# A nanobody on the β-sheet of ribosomal protein bS6

The target was bS6, a protein of the small ribosomal subunit, from Eubacteriales. The site lay across its β-sheet, where hydrophobic and aromatic side chains sit among charged ones, and reached the C-terminal tail.

Target sequence: MRSYETLFVLKPDLDEETTVAAVDKIAELIQQVKGTVEQVSRWGKKRLAYEIQDFREGYYTLILFQGLPETVKELDRVMRLSDGVLRHTIVRRDAD

Starting nanobody: EVQLVESGGGLVQAGGSLRLSCVASGITVEVSPLAWYRQPPGNERDWVATILQDTTEYADSVKGRFTVSRDNAKNTLYLQMNSLEPEDTATYYCWDRENKIWGQGTLVTVSS

Predicted starting complex, target first:
């Protein structure tokens, strides 16, 4: 198990119910693939540093979690396929 | 190119205070999802604090003692550390979450 963080940005024009469901689904996925969610931080709508798909805002969420390489691989795969996710990063928090 | 340069580390007695700085170039600290991390000697990097626009968060171990802030005019991120404990001894890094860029770090040593 290694410590990771994922920061992902959802389209700002999703309604509240859809946004909540998308965040919950990502948190549940981490647990389904042998991960442990430590913290979910819903930062809400924020200005983007640069425009993405003609959006100038996005809904930012940070999840701190522990996982295996397979946890990270599956999380990355699902977020790349998710239409509502404008961008995401997954980074190991601990040292090599 | 994105660069982050930390400074302000040093030796301090337990109970003391330090303020760390992280000068950024190639990004705008006002809108960037930035964080402070620390790496105690011989250990893994631990999250300390996060700032994105009007949102701040802190690790439980530093909550109430550390404050993250920024100066947009100087494009600089700060970490004010009060009531320092020997367990706070670490190299402190600022972290740009979007571009995946670490600074070089600044060493803080807290003596008992």
């Amino acid at each position: 198990m290694r410590s990771y963080e994922t920061l992902f940005v959802l389209k700002p024009d999703l309604d509240e119910e859809t946004t909540v469901a998308a965040v919950d689904k990502i948190a549940e996925l981490i647990q389904q693939v042998k991960g442990t969610v430590e913290q979910v931080s819903r930062w809400g709508k924020k200005r983007l540093a640069y425009e993405i798909q003609d959006f100038r805002e996005g809904y930012y969420t940070l999840i701190l979690f522990q996982g295996l390489p397979e946890t990270v691989k599956e999380l990355d795969r699902v977020m790349r396929l998710s239409d509502g996710v404008l961008r995401h990063t997954i980074v190991r928090r601990d040292a090599d | 190119e994105v660069q982050l340069v930390e400074s302000g580390g040093g030796l301090v007695q337990a109970g003391g205070s330090l303020r760390l700085s992280c000068v950024a170039s190639g990004i705008t600290v006002e809108v960037s999802p930035l964080a402070w991390y620390r790496q105690p000697p011989g250990n893994e990097r631990d999250w300390v604090a996060t700032i994105l626009q009007d949102t701040t968060e802190y690790a439980d171990s530093v909550k109430g003692r550390f404050t993250v802030s920024r100066d947009n005019a100087k494009n600089t991120l700060y970490l004010q550390m009060n009531s320092l404990e020997p367990e706070d001894t670490a190299t402190y890094y600022c972290w740009d979450r979007e571009n995946k860029i670490w600074g070089q770090g600044t060493l803080v040593t807290v003596s008992s």

All structures and outcomes described here were computed, and none was measured experimentally. Numbering is sequential along each chain and follows no antibody scheme. A script chose the mutations, all in the nanobody, and each candidate was compared with the baseline, the best design up to that point.

At the start, CDR2 lay against target W43 and K46, CDR3 crossed target E5, L7 and R87, and CDR1 touched target L7, R47 and A49. The nanobody's framework also took part, through Y37, E44 and W47.

## CDR3 and its neighbours on the sheet

R97F, in CDR3, was predicted to leave binding about the same. The arginine had lain against target E5, L7 and L62 and formed a salt bridge with E5. Phenylalanine kept the leucine contacts and added a backbone hydrogen bond to target T89, but gave up E5, while binder K100 lost target V91. Gains and losses may have cancelled, and the baseline stayed.

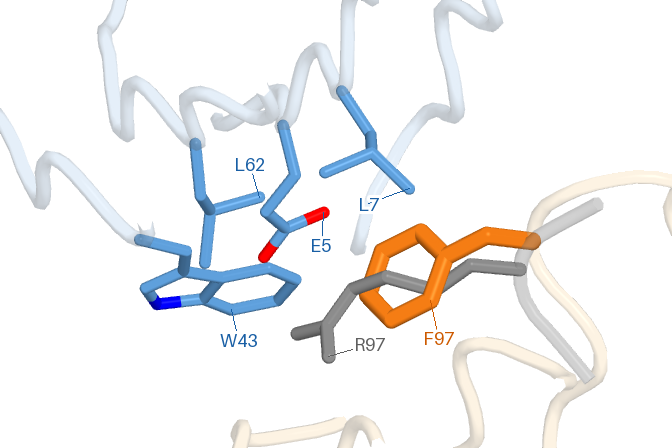
R97F, with the old side chain in gray, the new one in orange, and target E5, L7, W43 and L62 in blue. Only one of the repeated predictions is pictured each time, with dashes for its possible hydrogen bonds; the description keeps to bonds found in a majority of the models.

With T50I/D54K/E98D/K100G, the modelled interaction became much weaker. The nanobody could not be placed reliably, leaving only the old contacts to interpret. D54K put a positive charge where aspartate had paired with target K46, E98D shortened the partner of target R87, and K100G removed a side chain from target T89 and V91. Any of these, or T50I beside target W43, could have contributed.

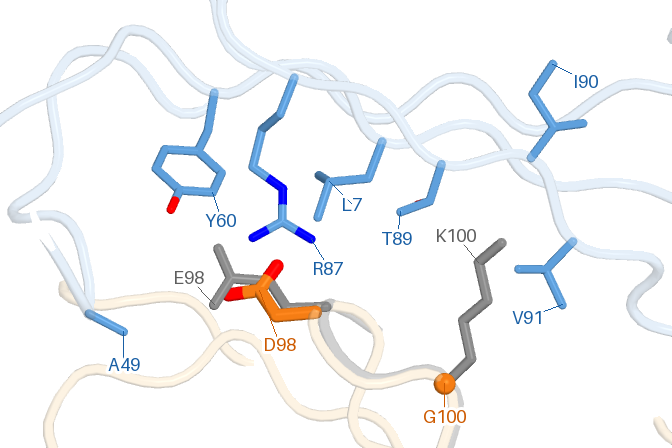
E98D and K100G laid onto the earlier design's pose, near target Y60, R87, T89 and V91.

V31D/E57D/R97F/E98W was predicted to improve binding and became the baseline. Binder W98 exchanged the glutamate's polar bonds to target Y60 and R87 for broad contact with target L7, V9, Y60, R87, H88 and T89. Beside it, F97 lay against target E5, L7, W43 and L62. In CDR1, D31 gained a salt bridge to target R47, while in CDR2, D57 kept a hydrogen bond to target S41 but lost W43. Aromatic cover of the sheet is a plausible explanation, though no single mutation can take the credit.

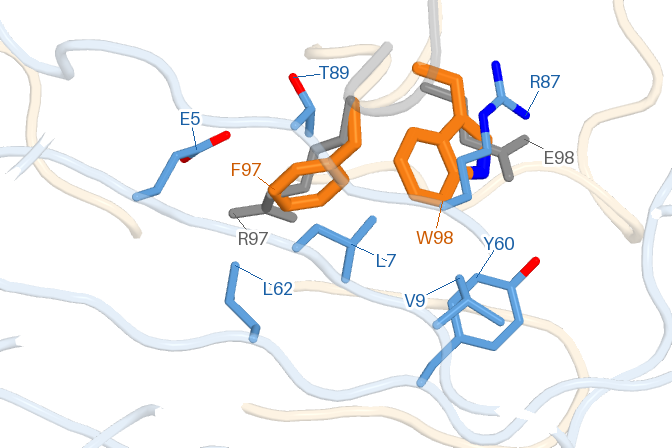
E98W and R97F among target E5, L7, V9, Y60, L62, R87 and T89.

The CDR2 pair T50I/L52R was predicted to impair binding severely, and gave no trustworthy complex. Both original residues had touched target W43, and L52 also met target K46 and Y60. Arginine may have been repelled by that lysine, or isoleucine may have crowded the tryptophan.

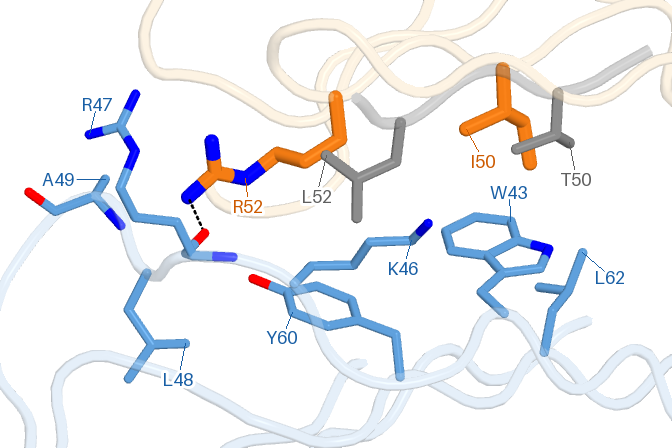
L52R and T50I near target W43, K46, R47 and Y60.

The reversion F97R made the modelled interaction weaker. Arginine recovered its salt bridge with target E5 but lacked the ring's contacts with target W43 and L62. Hydrogen bonds from binder W95 to target E5 and from binder K100 to target T89 also disappeared. Since arginine and phenylalanine had been about equal in the starting design, the ring's advantage apparently depended on the accompanying mutations, perhaps the adjacent E98W.

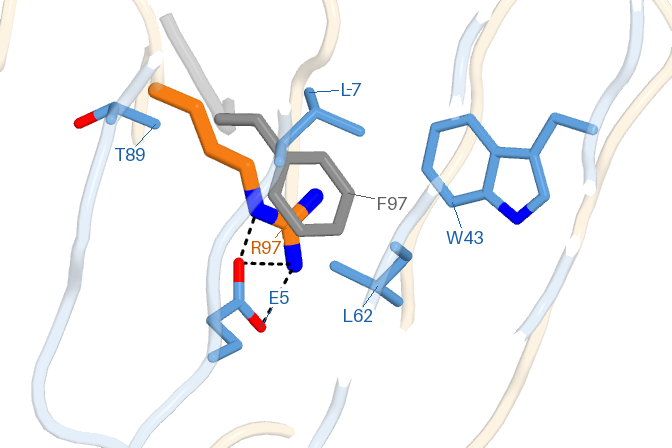
F97R beside target E5, L7, W43, L62 and T89.

## CDR2 around target W43 and K46

For T50S/L52D/D54P/T55Y, predicted binding fell sharply, and no dependable arrangement emerged. The mutations put a charge in place of the leucine against target W43 and Y60, removed the acid paired with target K46, and replaced a threonine touching both W43 and K46 with a bulky ring. Their separate effects could not be told apart.

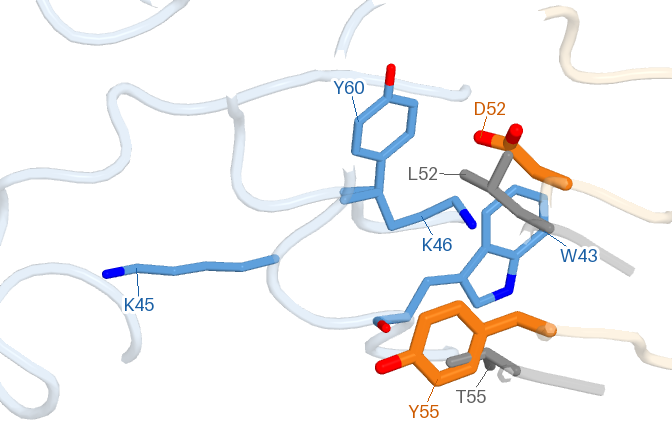
L52D and T55Y with target W43, K45, K46 and Y60.

L52F/T56R strengthened the modelled interaction, and both mutations were carried forward. Binder F52 met target W43, K46 and Y60, just as leucine had, and position 56 had no persistent target contact before or after. Binder D31 lost target R47 and A49, and binder K100 lost its hydrogen bond to target T89. The contacts alone therefore did not explain the gain. A flat ring may fit the target's aromatics better, but an indirect effect of R56 remained possible.

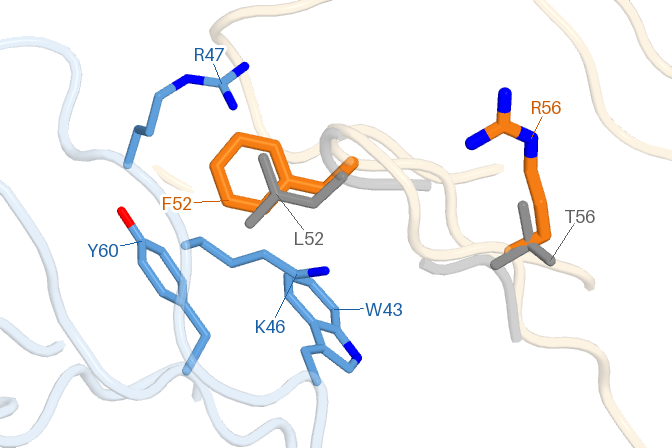
L52F and T56R, shown with target W43, K46, R47 and Y60.

T50N/T55V was predicted to impair binding. Both positions still touched target W43, but valine, though shaped like threonine, lacked the hydroxyl to bond with target K46. Framework contacts with target S3, Q39 and D94 were also lost, while binder D31 regained target A49. The missing hydroxyl was a reasonable suspect, although T50N may have shared the cost.

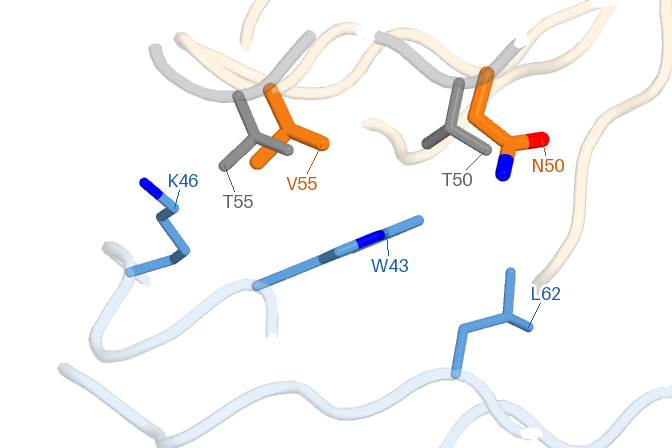
T55V and T50N next to target W43, K46 and L62.

D54S left the modelled interaction essentially unchanged and was not kept. A hydrogen bond to target K46 replaced the salt bridge, and binder K100 recovered its bond to target T89. A neutral polar partner for the lysine thus seemed sufficient here.

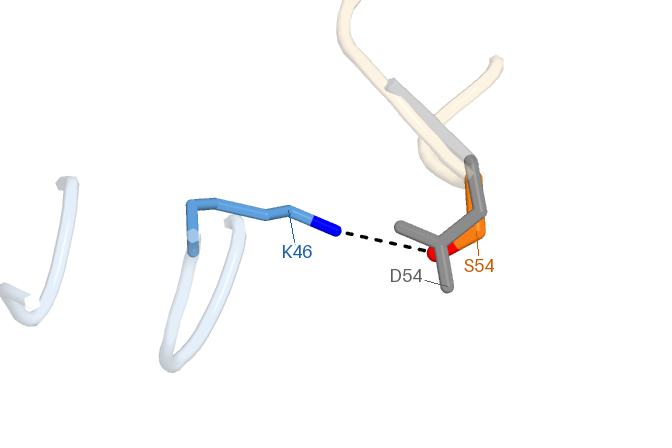
D54S and target K46.

## CDR3 over target L7 and L62

D57T/F97Y/W98E/N99S was predicted to impair binding greatly. Binder Y97 kept the phenylalanine's partners, but E98 offered only a salt bridge to target R87 where tryptophan had spread across the sheet. Binder T57 merely grazed target S41 and W43, and position 99 had no lasting contact either way. Losing the tryptophan was the most conspicuous change, though it was not tested alone.

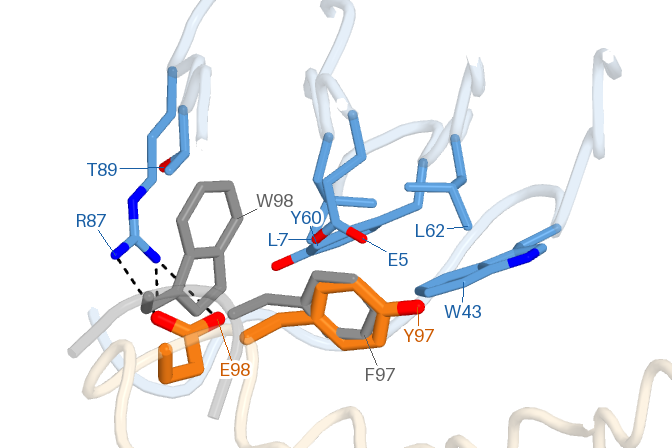
F97Y and W98E among target L7, W43, Y60, L62, R87 and T89.

The modelled interaction was far weaker with T50I/F52G/F97L/K100G, and the complex could not be placed with confidence. Glycines removed the side chains that had met target W43, K46, Y60 and V91, and leucine replaced the ring over target L7 and L62. Stripping contact surface from both loops probably left too little to hold the nanobody in position.

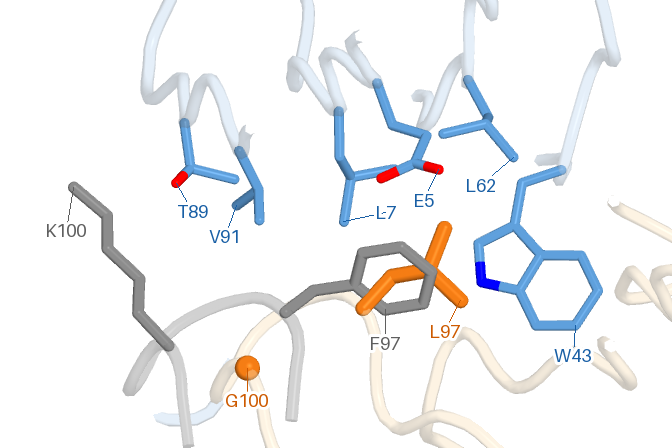
F97L and K100G near target E5, L7, L62, T89 and V91.

R56E/D57S/F97Y/W98E brought a large drop in predicted binding. Here binder E98 bonded to both target Y60 and R87, and Y97 again kept the ring contacts. However, position 57 lost its bond to target S41, binder P33 left target L7, and binder T55 no longer rested against target W43. Polar bonds at 98 seemed a poor substitute for the indole's surface, although both candidates carrying W98E also changed positions 57 and 97.

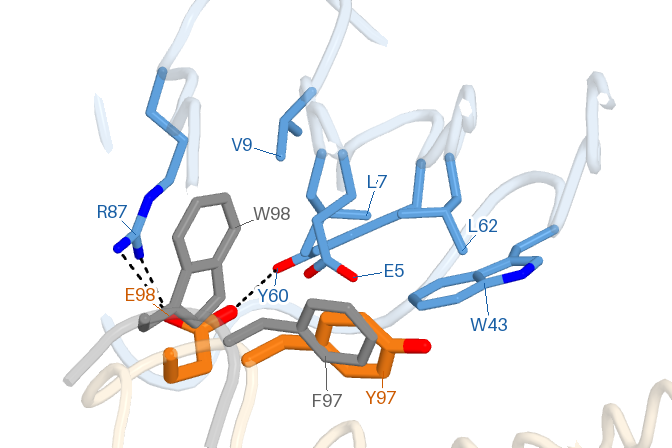
F97Y and W98E with target L7, V9, W43, Y60, L62 and R87.

F97L alone made the modelled interaction much weaker. Leucine still touched target E5 and L7 but no longer reached W43 or L62. Binder W95 also stopped resting against target E5, and binder E44 lost its bond to target S3. Hydrophobicity was evidently not enough, and the ring's reach and shape appeared to matter.

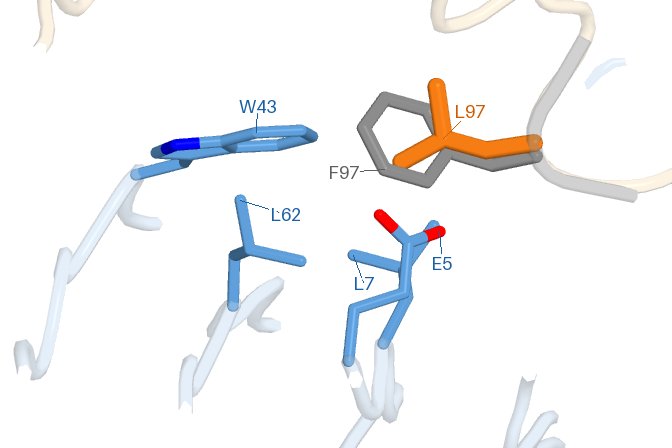
F97L beside target E5, L7, W43 and L62.

D57E/F97V was predicted to impair binding heavily. Binder E57 preserved the hydrogen bond to target S41, whereas V97 retained only target L7. The same secondary contacts were lost as with F97L, suggesting that the smaller side chain at 97 was the main cause.

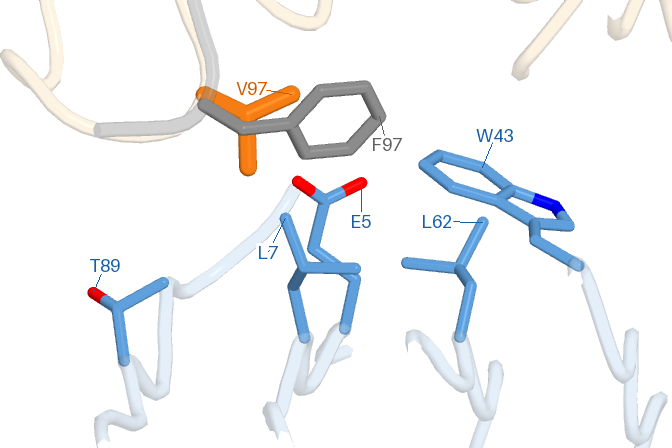
F97V with target E5, L7, W43, L62 and T89.

## Both loops around target W43

With T55G, in CDR2, the modelled interaction grew far weaker. Threonine had leaned on target W43 and hydrogen-bonded to target K46, while glycine only brushed the lysine. Those losses could account for the result, and glycine may also have loosened the loop.

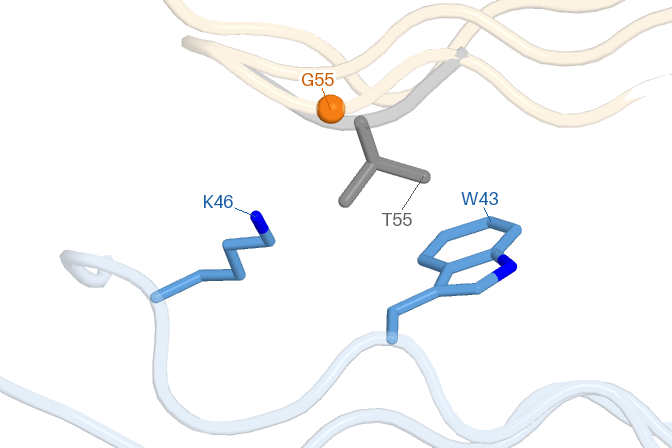
T55G next to target W43 and K46.

F97G, in CDR3, was predicted to impair binding drastically. Without the ring that had spanned target E5, L7, W43 and L62, no reliable placement remained. That one mutation could do this suggested that F97 anchored the interface.

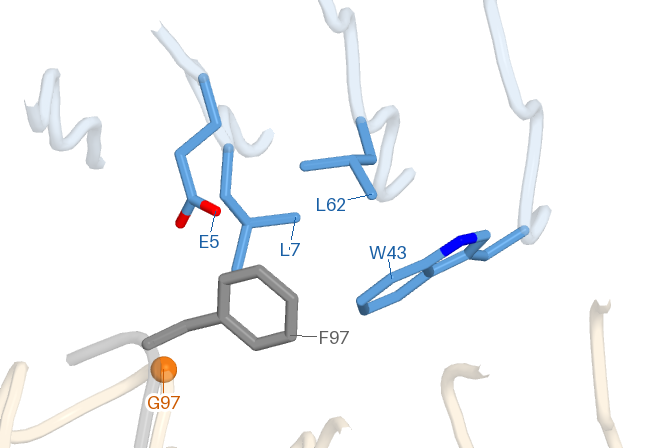
F97G laid onto the earlier design's pose, with target E5, L7, W43 and L62.

F52L/D54L/F97S/K100N weakened the modelled interaction greatly, and the nanobody sat differently on the target. Binder L52 now met target E5, L7 and V91, and binder L54 reached target E5 and L64, while S97 and N100 made no consistent contact. CDR2 had moved onto ground previously held by CDR3, so its new contacts said little about the original site.

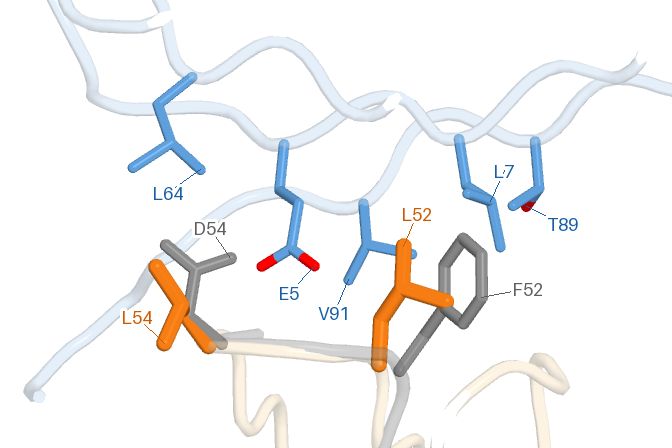
F52L and D54L, with the old binder laid onto the new pose, near target E5, L7, L64 and V91.

T50S was predicted to improve binding and entered the baseline. Serine still touched target W43, and framework W47 gained contact with target L62. Removing a methyl group may have let the surfaces settle closer. The same mutation had been part of T50S/L52D/D54P/T55Y, which shows how a combination can conceal a useful change.

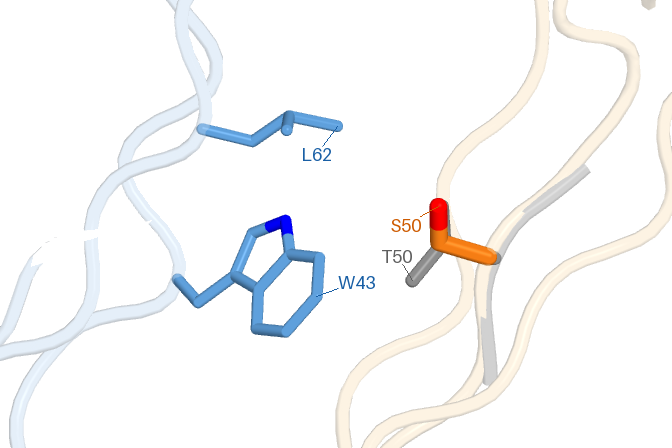
T50S beside target W43 and L62.

Under Q53P/D57N, the modelled interaction became much weaker. Proline stayed against target K46 but lost the glutamine's contact with target R47, including the hydrogen bond to its backbone. Binder N57 touched target W43 instead of bonding to target S41, and binder P33 and F52 both came off that tryptophan. Proline may have distorted CDR2, but neither mutation was tried alone.

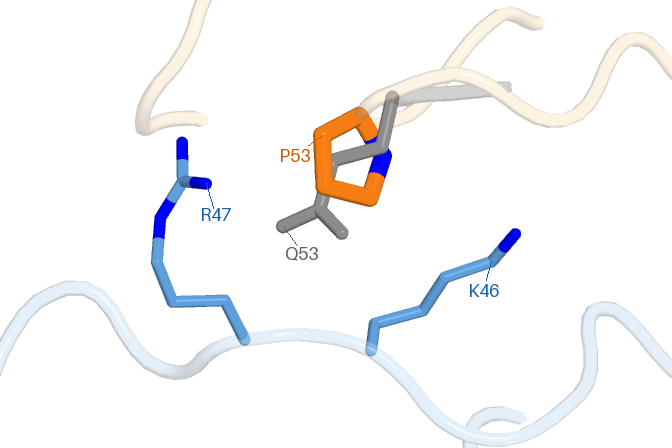
Q53P with target K46 and R47.

## The whole interface

The best design was the T50S candidate, carrying V31D/T50S/L52F/T56R/E57D/R97F/E98W relative to the start. It was predicted to bind far better than the starting nanobody, and its interface was modelled with confidence.

Final nanobody: EVQLVESGGGLVQAGGSLRLSCVASGITVEDSPLAWYRQPPGNERDWVASIFQDTRDYADSVKGRFTVSRDNAKNTLYLQMNSLEPEDTATYYCWDFWNKIWGQGTLVTVSS

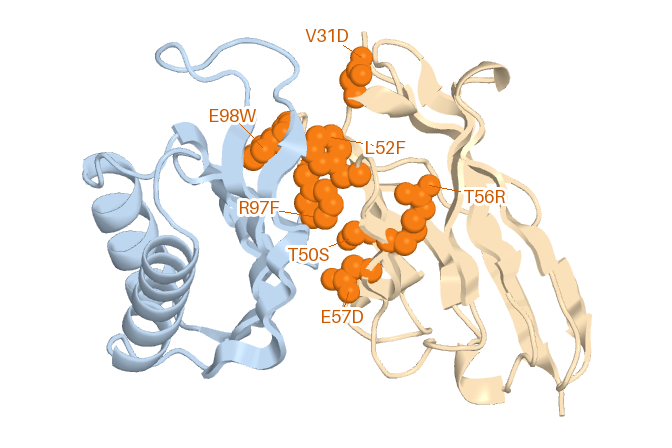
The final complex, with the target in pale blue, the binder in pale orange, and side chains that differ from the start as orange spheres.

The predictions favored a binder that covered the sheet with aromatic side chains. The clearest case was F97, spanning target E5, L7, W43 and L62. Tryptophan at 98, reaching from target L7 and V9 to Y60 and R87, and phenylalanine at 52, against target W43 and Y60, were also favored, though only tested in combinations.

Around these rings, the preferred residues were polar: a small serine at 50, threonine at 55 against target W43 and K46, and either aspartate or serine at 54 for that lysine. The best design also kept Q53 bonded to the backbone of target R47 and D57 to target S41. Binder W95 and Y37 bonded to target E5, and framework E44, R45 and W102 met the target's tail.

The predictions argued most directly against shrinking F97 or stripping the side chain from T55. Less certainly, they disfavored a charge at 52, isoleucine at 50, prolines in CDR2, and trading the broad surface of W98 for a salt bridge.